Q: The target is a bacterial DUF5519 family protein, possibly just one domain, with this sequence: MSNLKLNLVTALERIPGITHQPWPERDDGFSTIHFHDREIAHFHNFNEIDLRLGRRLIKQEKLTPPTDSIHHPKRSANSQFLEMRFTQTQDIQRIVHLVKLLTGMAGA

The starting nanobody, numbered sequentially along its chain, is: QVQLVESGGALVQPGGSLRLSCAASGFTVSEVPVRWYRQAPGKEREWVAGMSSDPFPKSYEDSVKGRFTISRDDARNTVYLQMNSLKPEDTAVYYCNVLARREYWGQGTQVTVSS

The predicted pose of the binder on its target:
């Protein structure tokens, strides 16, 4: 696990109800993030996360996917999912904030 | 209560096809990762295929790529494994797996590919 992914996972797991599930069969950095039983995100690799935020939150937070996405180049503007890259600590903080909004833990 | 029930295992000739089903209750299959594993006699259980709750991406063990397809039917709450071009080395008990905050397993269904 890269330092950035490890830091993001560590921060996410501090949110009540959040669990990271490693996929040891995958060597490309794929793994999943769960809120209780439900998958709410997965990593494509060590620097990309795909978040099931829902259309309302994506619109409210004015989020846009990368224009050069490898995994979802044709993703609908109405998708419930948002792909985000994290290459620096600021990106980690933003992703953690979004997950807090999704789980109702923002401001805690 | 979570239950996973596999079906569709059979005896089939090499080159044949089978579709395995995994009927789930106690979970909504579109909200959790779903996976197939298999265990041949005298061997450890091995991962075969998986998909996240987003039906993309799907992933496969190298020896089954291009021959096996994982899918799901959200209305029936059922996961499938389509197996084409079956080989004797595909002979195994096949298990459905759901990944939530912990793993849940079905009882398995026997696939036998006769040489």
């Amino acid at each position: 696990m890269s330092n950035l992914k490890l830091n993001l996972v560590t921060a996410l797991e501090r949110i009540p109800g959040i669990t990271h599930q490693p996929w040891p069969e995958r060597d490309d950095g794929f793994s999943t993030i769960h809120f209780h039983d439900r998958e709410i995100a997965h990593f494509h690799n060590f620097n990309e996360i795909d978040l099931r935020l829902g259309r309302r939150l994506i619109k409210q937070e004015k989020l846009t996917p990368p224009t050069d996405s490898i995994h979802h180049p044709k993703r609908s503007a109405n998708s419930q999912f948002l792909e985000m890259r994290f290459t620096q600590t600021q990106d980690i903080q933003r992703i953690v904030h979004l997950v807090k909004l999704l789980t109702g833990m923002a401001g805690a | 209560q979570v239950q996973l029930v596999e079906s569709g295992g059979a005896l089939v000739q090499p080159g044949g096809s089978l579709r395995l089903s995994c009927a789930a209750s106690g979970f909504t299959v579109s909200e959790v990762p779903v996976r197939w594993y298999r265990q041949a006699p005298g061997k450890e259980r091995e991962w075969v295929a998986g998909m996240s709750s987003d039906p993309f991406p799907k992933s496969y063990e190298d020896s089954v790529k291009g021959r096996f397809t994982i899918s799901r039917d959200d209305a029936r709450n059922t996961v499938y494994l389509q197996m084409n071009s079956l080989k004797p080395e595909d002979t195994a008990v096949y298990y459905c797996n759901v990944l939530a905050r912990r793993e849940y397993w079905g009882q398995g269904t026997q696939v036998t590919v006769s040489s």

How does it sit?

A: CDR1 lies against target strand residues T32, H34 and E39. CDR2 reaches toward target H42, R75 and F81, while CDR3 meets target Q21, H36 and D37. All structures and binding effects here are computed, with no experimental measurements behind them.

Q: Round 1 makes S52P, P57D and A100M. In CDR2, S52 grazes target F30, E39 and H42, and P57 grazes H42. In CDR3, A100 packs on target D37 and backbone-bonds to Q21. Does the variant outperform the start?

A: It is predicted to, and becomes the template, our running best. D57 hydrogen-bonds to target H42, H44 and H72, P52 packs on F30, and M100 keeps alanine's contacts. A carboxylate plausibly suits those histidines despite nearby target D50, though no edit is isolated.

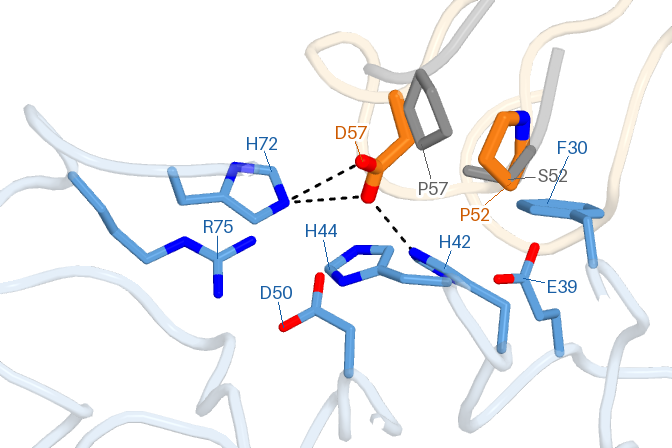
P57D and S52P near target F30, H42, H44 and H72, with old side chains gray, new ones orange and target residues blue. In every panel, a dashed line is a polar contact in that particular model; the text follows the consensus of the predictions, so the two can differ.

Q: Round 2 makes D57E and S59N. D57 holds the histidines, and S59 hydrogen-bonds to target R26. Might binding be poorer?

A: Yes, much poorer binding is expected. The pose shifts, and neither new residue keeps a steady contact. Both are longer, so reach may matter as much as polarity.

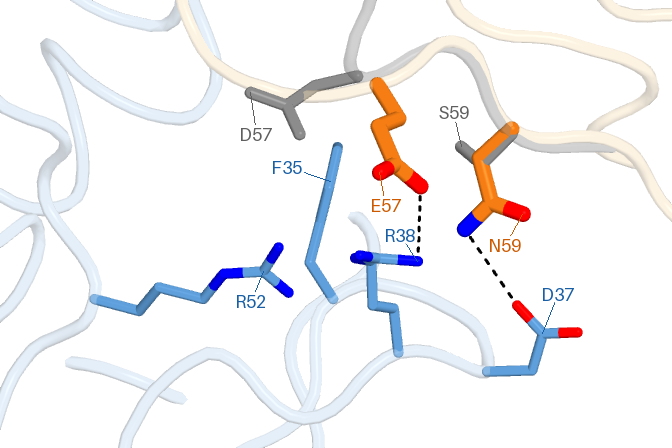
D57E and S59N near target F35, D37, R38 and R52, with the old binder laid onto the new pose.

Q: Round 3 makes R35Y and R101Y. R35 packs on target W23. R101 salt-bridges to target D37, packs on H36 and backbone-bonds to Q21 and D37. Is this bad news?

A: Very bad news for predicted binding. No reliable pose emerges. Tyrosine cannot supply the salt bridge, which may contribute.

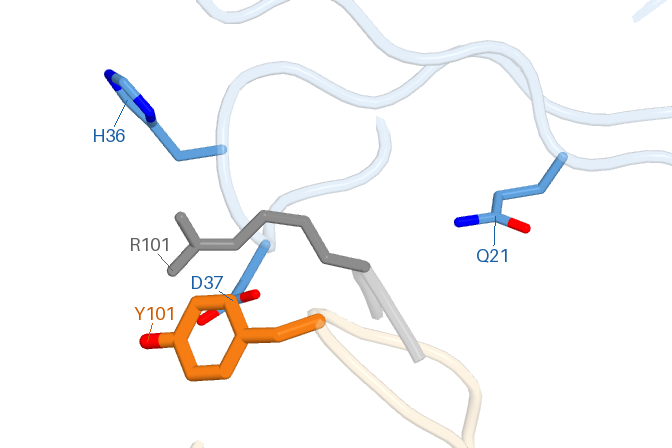
R101Y by target Q21, H36 and D37, laid onto the template's pose.

Q: Round 4 makes S30G and E31D in CDR1. S30 brushes target R52, while E31 packs on R38 and pairs backbones with E39. Would binding be worse or better?

A: Neither, as modelled, so the template stays. G30 still only brushes target R52. D31 keeps glutamate's contacts and adds salt bridges to R38 and R52, without evident net benefit.

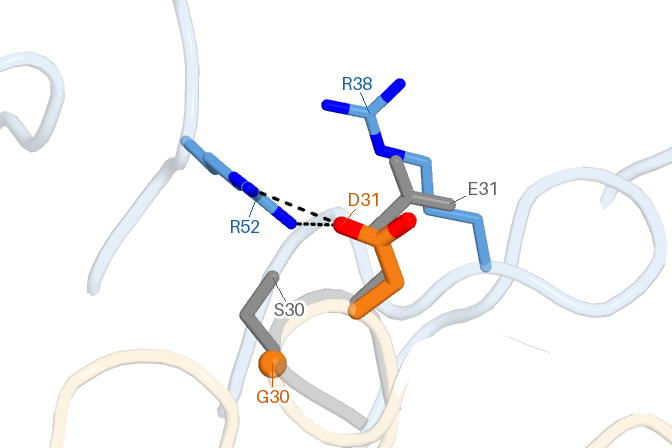
E31D and S30G beside target R38 and R52.

Q: Round 5 makes D54Y, D57N and M100N. D54 salt-bridges to target R75 and packs on F81, near D50. D57 binds the histidines, and M100 meets target Q21 and D37. Is binding tightened or loosened?

A: Greatly loosened, the predictions suggest, with no dependable pose. Removing both CDR2 carboxylates may cost more than easing their repulsion with target D50 gains.

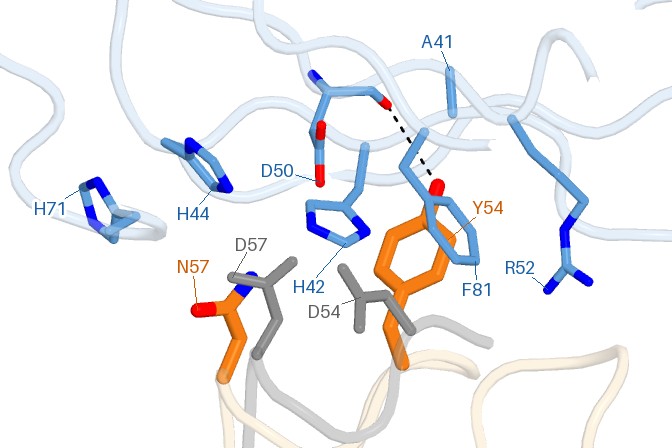
D54Y and D57N near target H42, H44, D50 and F81.

Q: Round 6 makes R35F and D54Y, replacing the partners of target W23 and R75. Does this outperform the template?

A: No, it is predicted to underperform badly, and its placement is uncertain. Aromatic rings might seem suited to target W23 and F81, but the added bulk or lost charges may outweigh that.

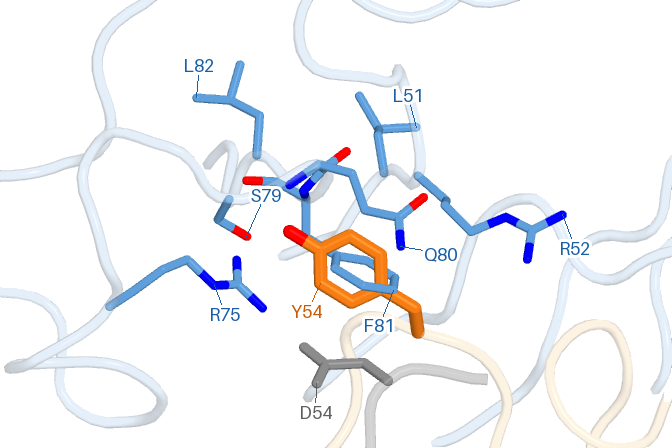
D54Y near target R52, R75 and F81, laid onto the template's pose.

Q: Round 7 makes P33S and L99F. P33 nestles among target W23, T32, H34 and E39, and L99 packs on Q21 and W23. Might binding be poorer?

A: Yes, far poorer binding is expected. S33 hydrogen-bonds to target E39 but leaves T32 and H34, while F99 trades W23 for H34. Binder M100 and R101 lose their backbone bonds to target Q21, suggesting that CDR3 is displaced.

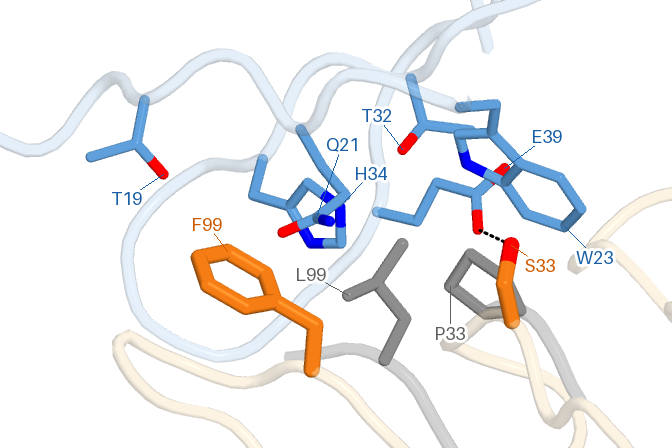
P33S and L99F among target Q21, W23, T32, H34 and E39.

Q: Round 8 makes V32E, D54W and R101L. V32 lightly touches target D37, R38 and E39, while D54 and R101 pair with R75 and D37. Is this bad news?

A: Yes, predicted binding falls sharply, and no pose is trustworthy. The edits remove salt-bridging charges and put an acid near target acids, any of which could hurt.

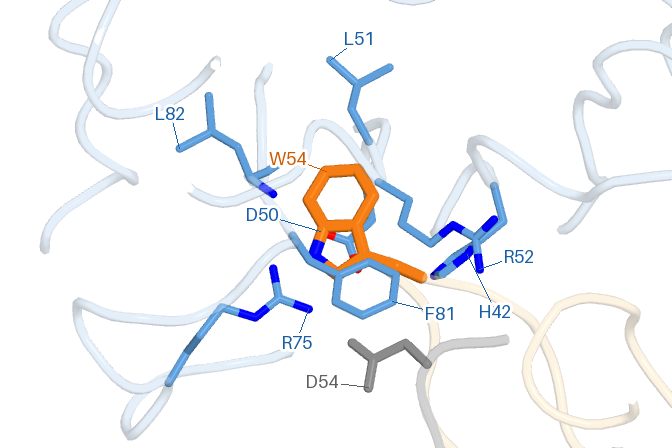
D54W near target D50, R75 and F81, laid onto the template's pose.

Q: Round 9 makes R35N, D57N and S59P, changing the residues against target W23, the histidines and R26. Worse or better?

A: Much worse, as computed. Without a convincing pose the cause is unclear, although proline cannot offer serine's hydroxyl to target R26.

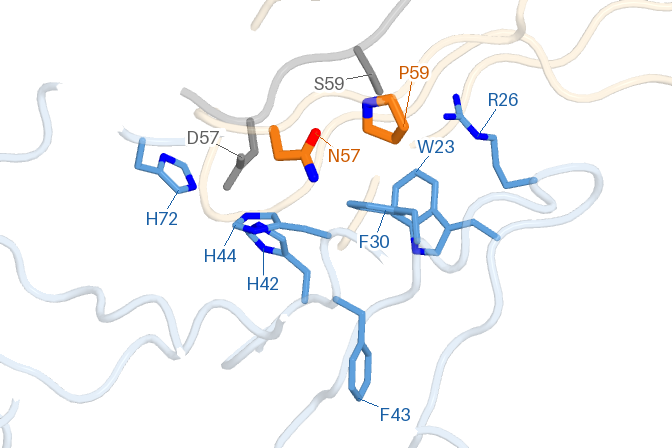
D57N and S59P near target R26, H42, H44 and H72.

Q: Round 10 makes P52M and D54Y. P52 rests on target F30, and D54 meets R75 and F81. Tightened or loosened?

A: Greatly loosened in the prediction, again with no settled pose. Every variant with an aromatic at binder position 54 has fared this way, though each carries other edits.

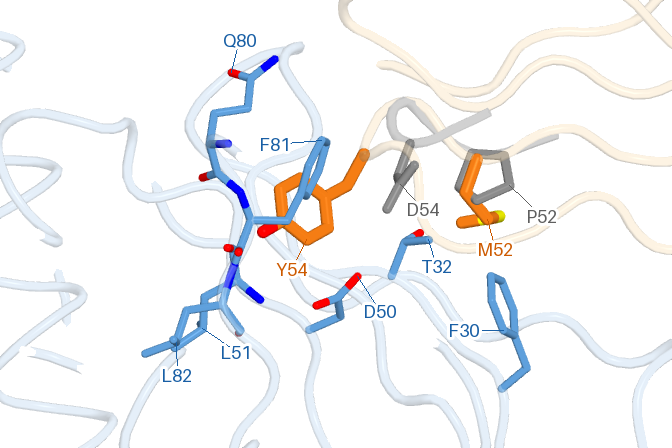
D54Y and P52M near target F30, D50 and F81, laid onto the template's pose.

Q: Round 11 makes S30D and S59V. S30 skims target R52, and S59 hydrogen-bonds to R26. Does this outperform the template?

A: No, it is predicted to fall far short. D30 salt-bridges to target R52, and V59 packs on W23, R26 and F30. However, the serine's hydrogen bond goes, as do CDR3's backbone bonds to target Q21, and those losses may outweigh the additions.

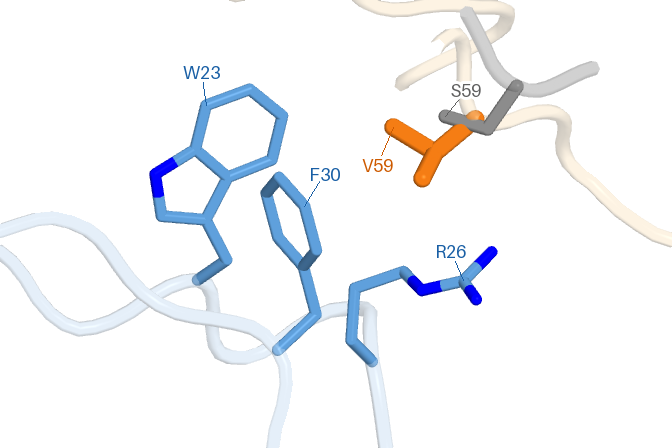
S59V against target W23, R26 and F30.

Q: Round 12 makes E31D and F56E. E31 lies along target R38 and E39, and F56 in CDR2 grazes H72. Might binding be poorer?

A: No, it is expected to bind better, and this becomes the template. D31 adds a salt bridge to target R52, and E56 hydrogen-bonds to H72. Binder framework residues Y37 and W47 gain packing on target E25 and R26. Since E31D made no headway alongside S30G, F56E may be the useful edit, unless S30G masked a benefit.

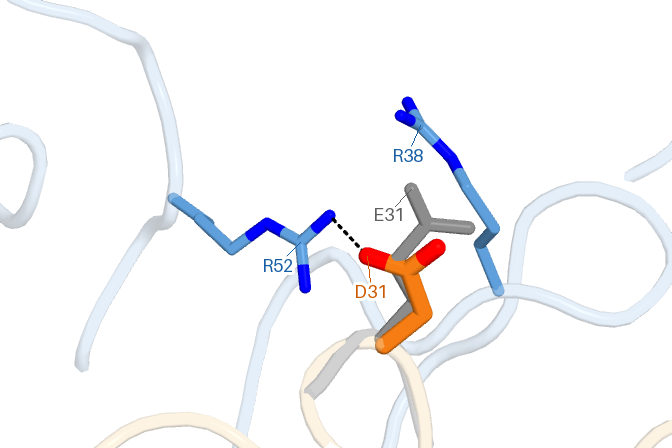
E31D beside target R38 and R52.

Q: Round 13 makes P33S, S53A and L99Y. P33 and L99 flank target W23, and S53 backbone-bonds to E39. Is this bad news?

A: Yes, predicted binding is far weaker. S33 bonds to target E39, A53 loses its bond, and Y99 leaves W23 for H34. CDR3's backbone bonds to target Q21 vanish as in round 7, suggesting that serine and an aromatic fit these positions poorly together.

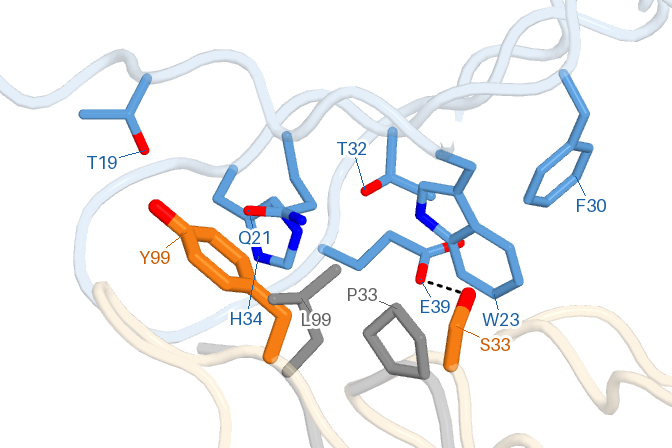
P33S and L99Y among target Q21, W23, T32, H34 and E39.

Q: Round 14 makes D31I, D57H and R101N. D31 pairs with target R52, D57 with the histidines, and R101 with D37. Worse or better?

A: Much worse, as modelled. H57 still hydrogen-bonds to target H42 and H44 and packs more widely, but I31 loses the salt bridge and N101 hardly reaches the target. Extra packing apparently cannot make up for the lost charges.

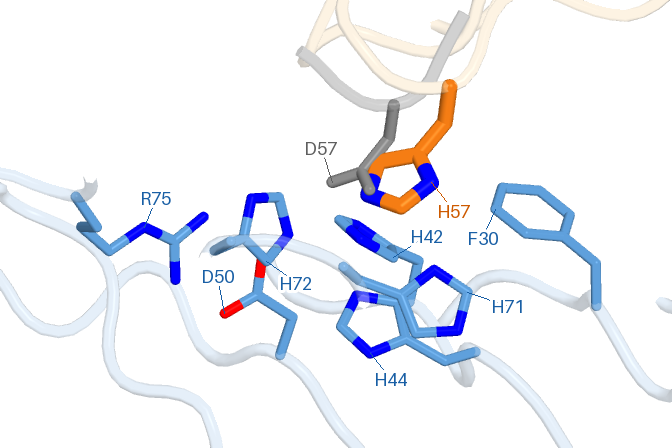
D57H among target F30, H42, H44, H71 and H72.

Q: Round 15 makes S53T and E56D. S53 backbone-bonds to target E39, and E56 hydrogen-bonds to H72. Tightened or loosened?

A: Seemingly neither in the prediction, so the template stays. T53 keeps the bond and packs on target E39, while the shorter D56 only brushes H72. That hydrogen bond may be dispensable, or threonine may compensate.

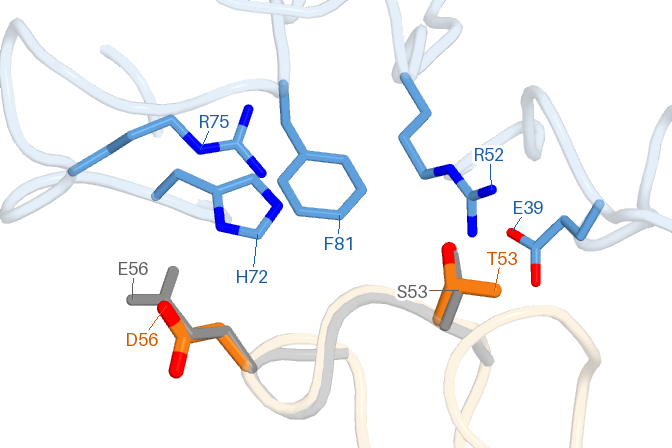
S53T and E56D near target E39 and H72.

Q: Round 16 makes P33M and M100N. P33 packs on target W23, T32, H34 and E39, and M100 meets Q21 and D37. Does this outperform the template?

A: No, it is predicted to underperform by a wide margin. M33 touches target W23 and F30 but abandons the strands, and binder N100 and R101 lack the backbone bonds to target Q21. Like serine, methionine seems unable to reproduce proline's compact fit.

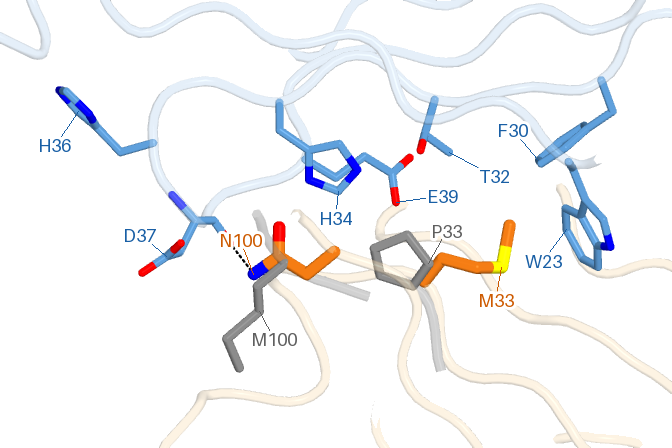
P33M and M100N near target W23, F30, T32, H34 and D37.

Q: Which design is best overall?

A: The round 12 design, carrying E31D, S52P, F56E, P57D and A100M. It has a confident modelled interface and is predicted to bind far better than the start. Its sequence is: QVQLVESGGALVQPGGSLRLSCAASGFTVSDVPVRWYRQAPGKEREWVAGMPSDPEDKSYEDSVKGRFTISRDDARNTVYLQMNSLKPEDTAVYYCNVLMRREYWGQGTQVTVSS

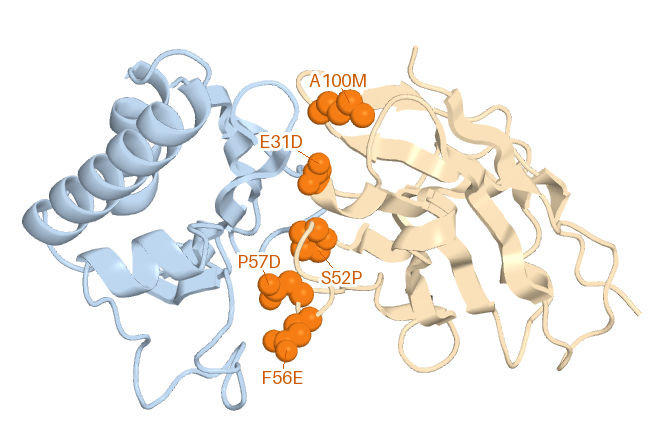
The final complex, with the target pale blue, the binder pale orange and side chains that differ from the start as orange spheres.

Q: What does this target want from a binder?

A: The predictions favor an acidic CDR2, with D57 at the target's histidines, D54 at R75 and an acid at binder position 56. They favor D31 by target R52 and R101 against target D37. Compact P33 and L99, along with R35, pack around target W23, and P52 rests on F30. Binder S59 offers a hydroxyl to target R26, and serine or threonine suits position 53.

They disfavor aromatics at binder positions 35, 54 and 99, replacing P33, D57 or R101, and changes that break CDR3's backbone bonds to target Q21, even when new contacts appear elsewhere. Because edits always come in groups, each single-position preference remains an inference.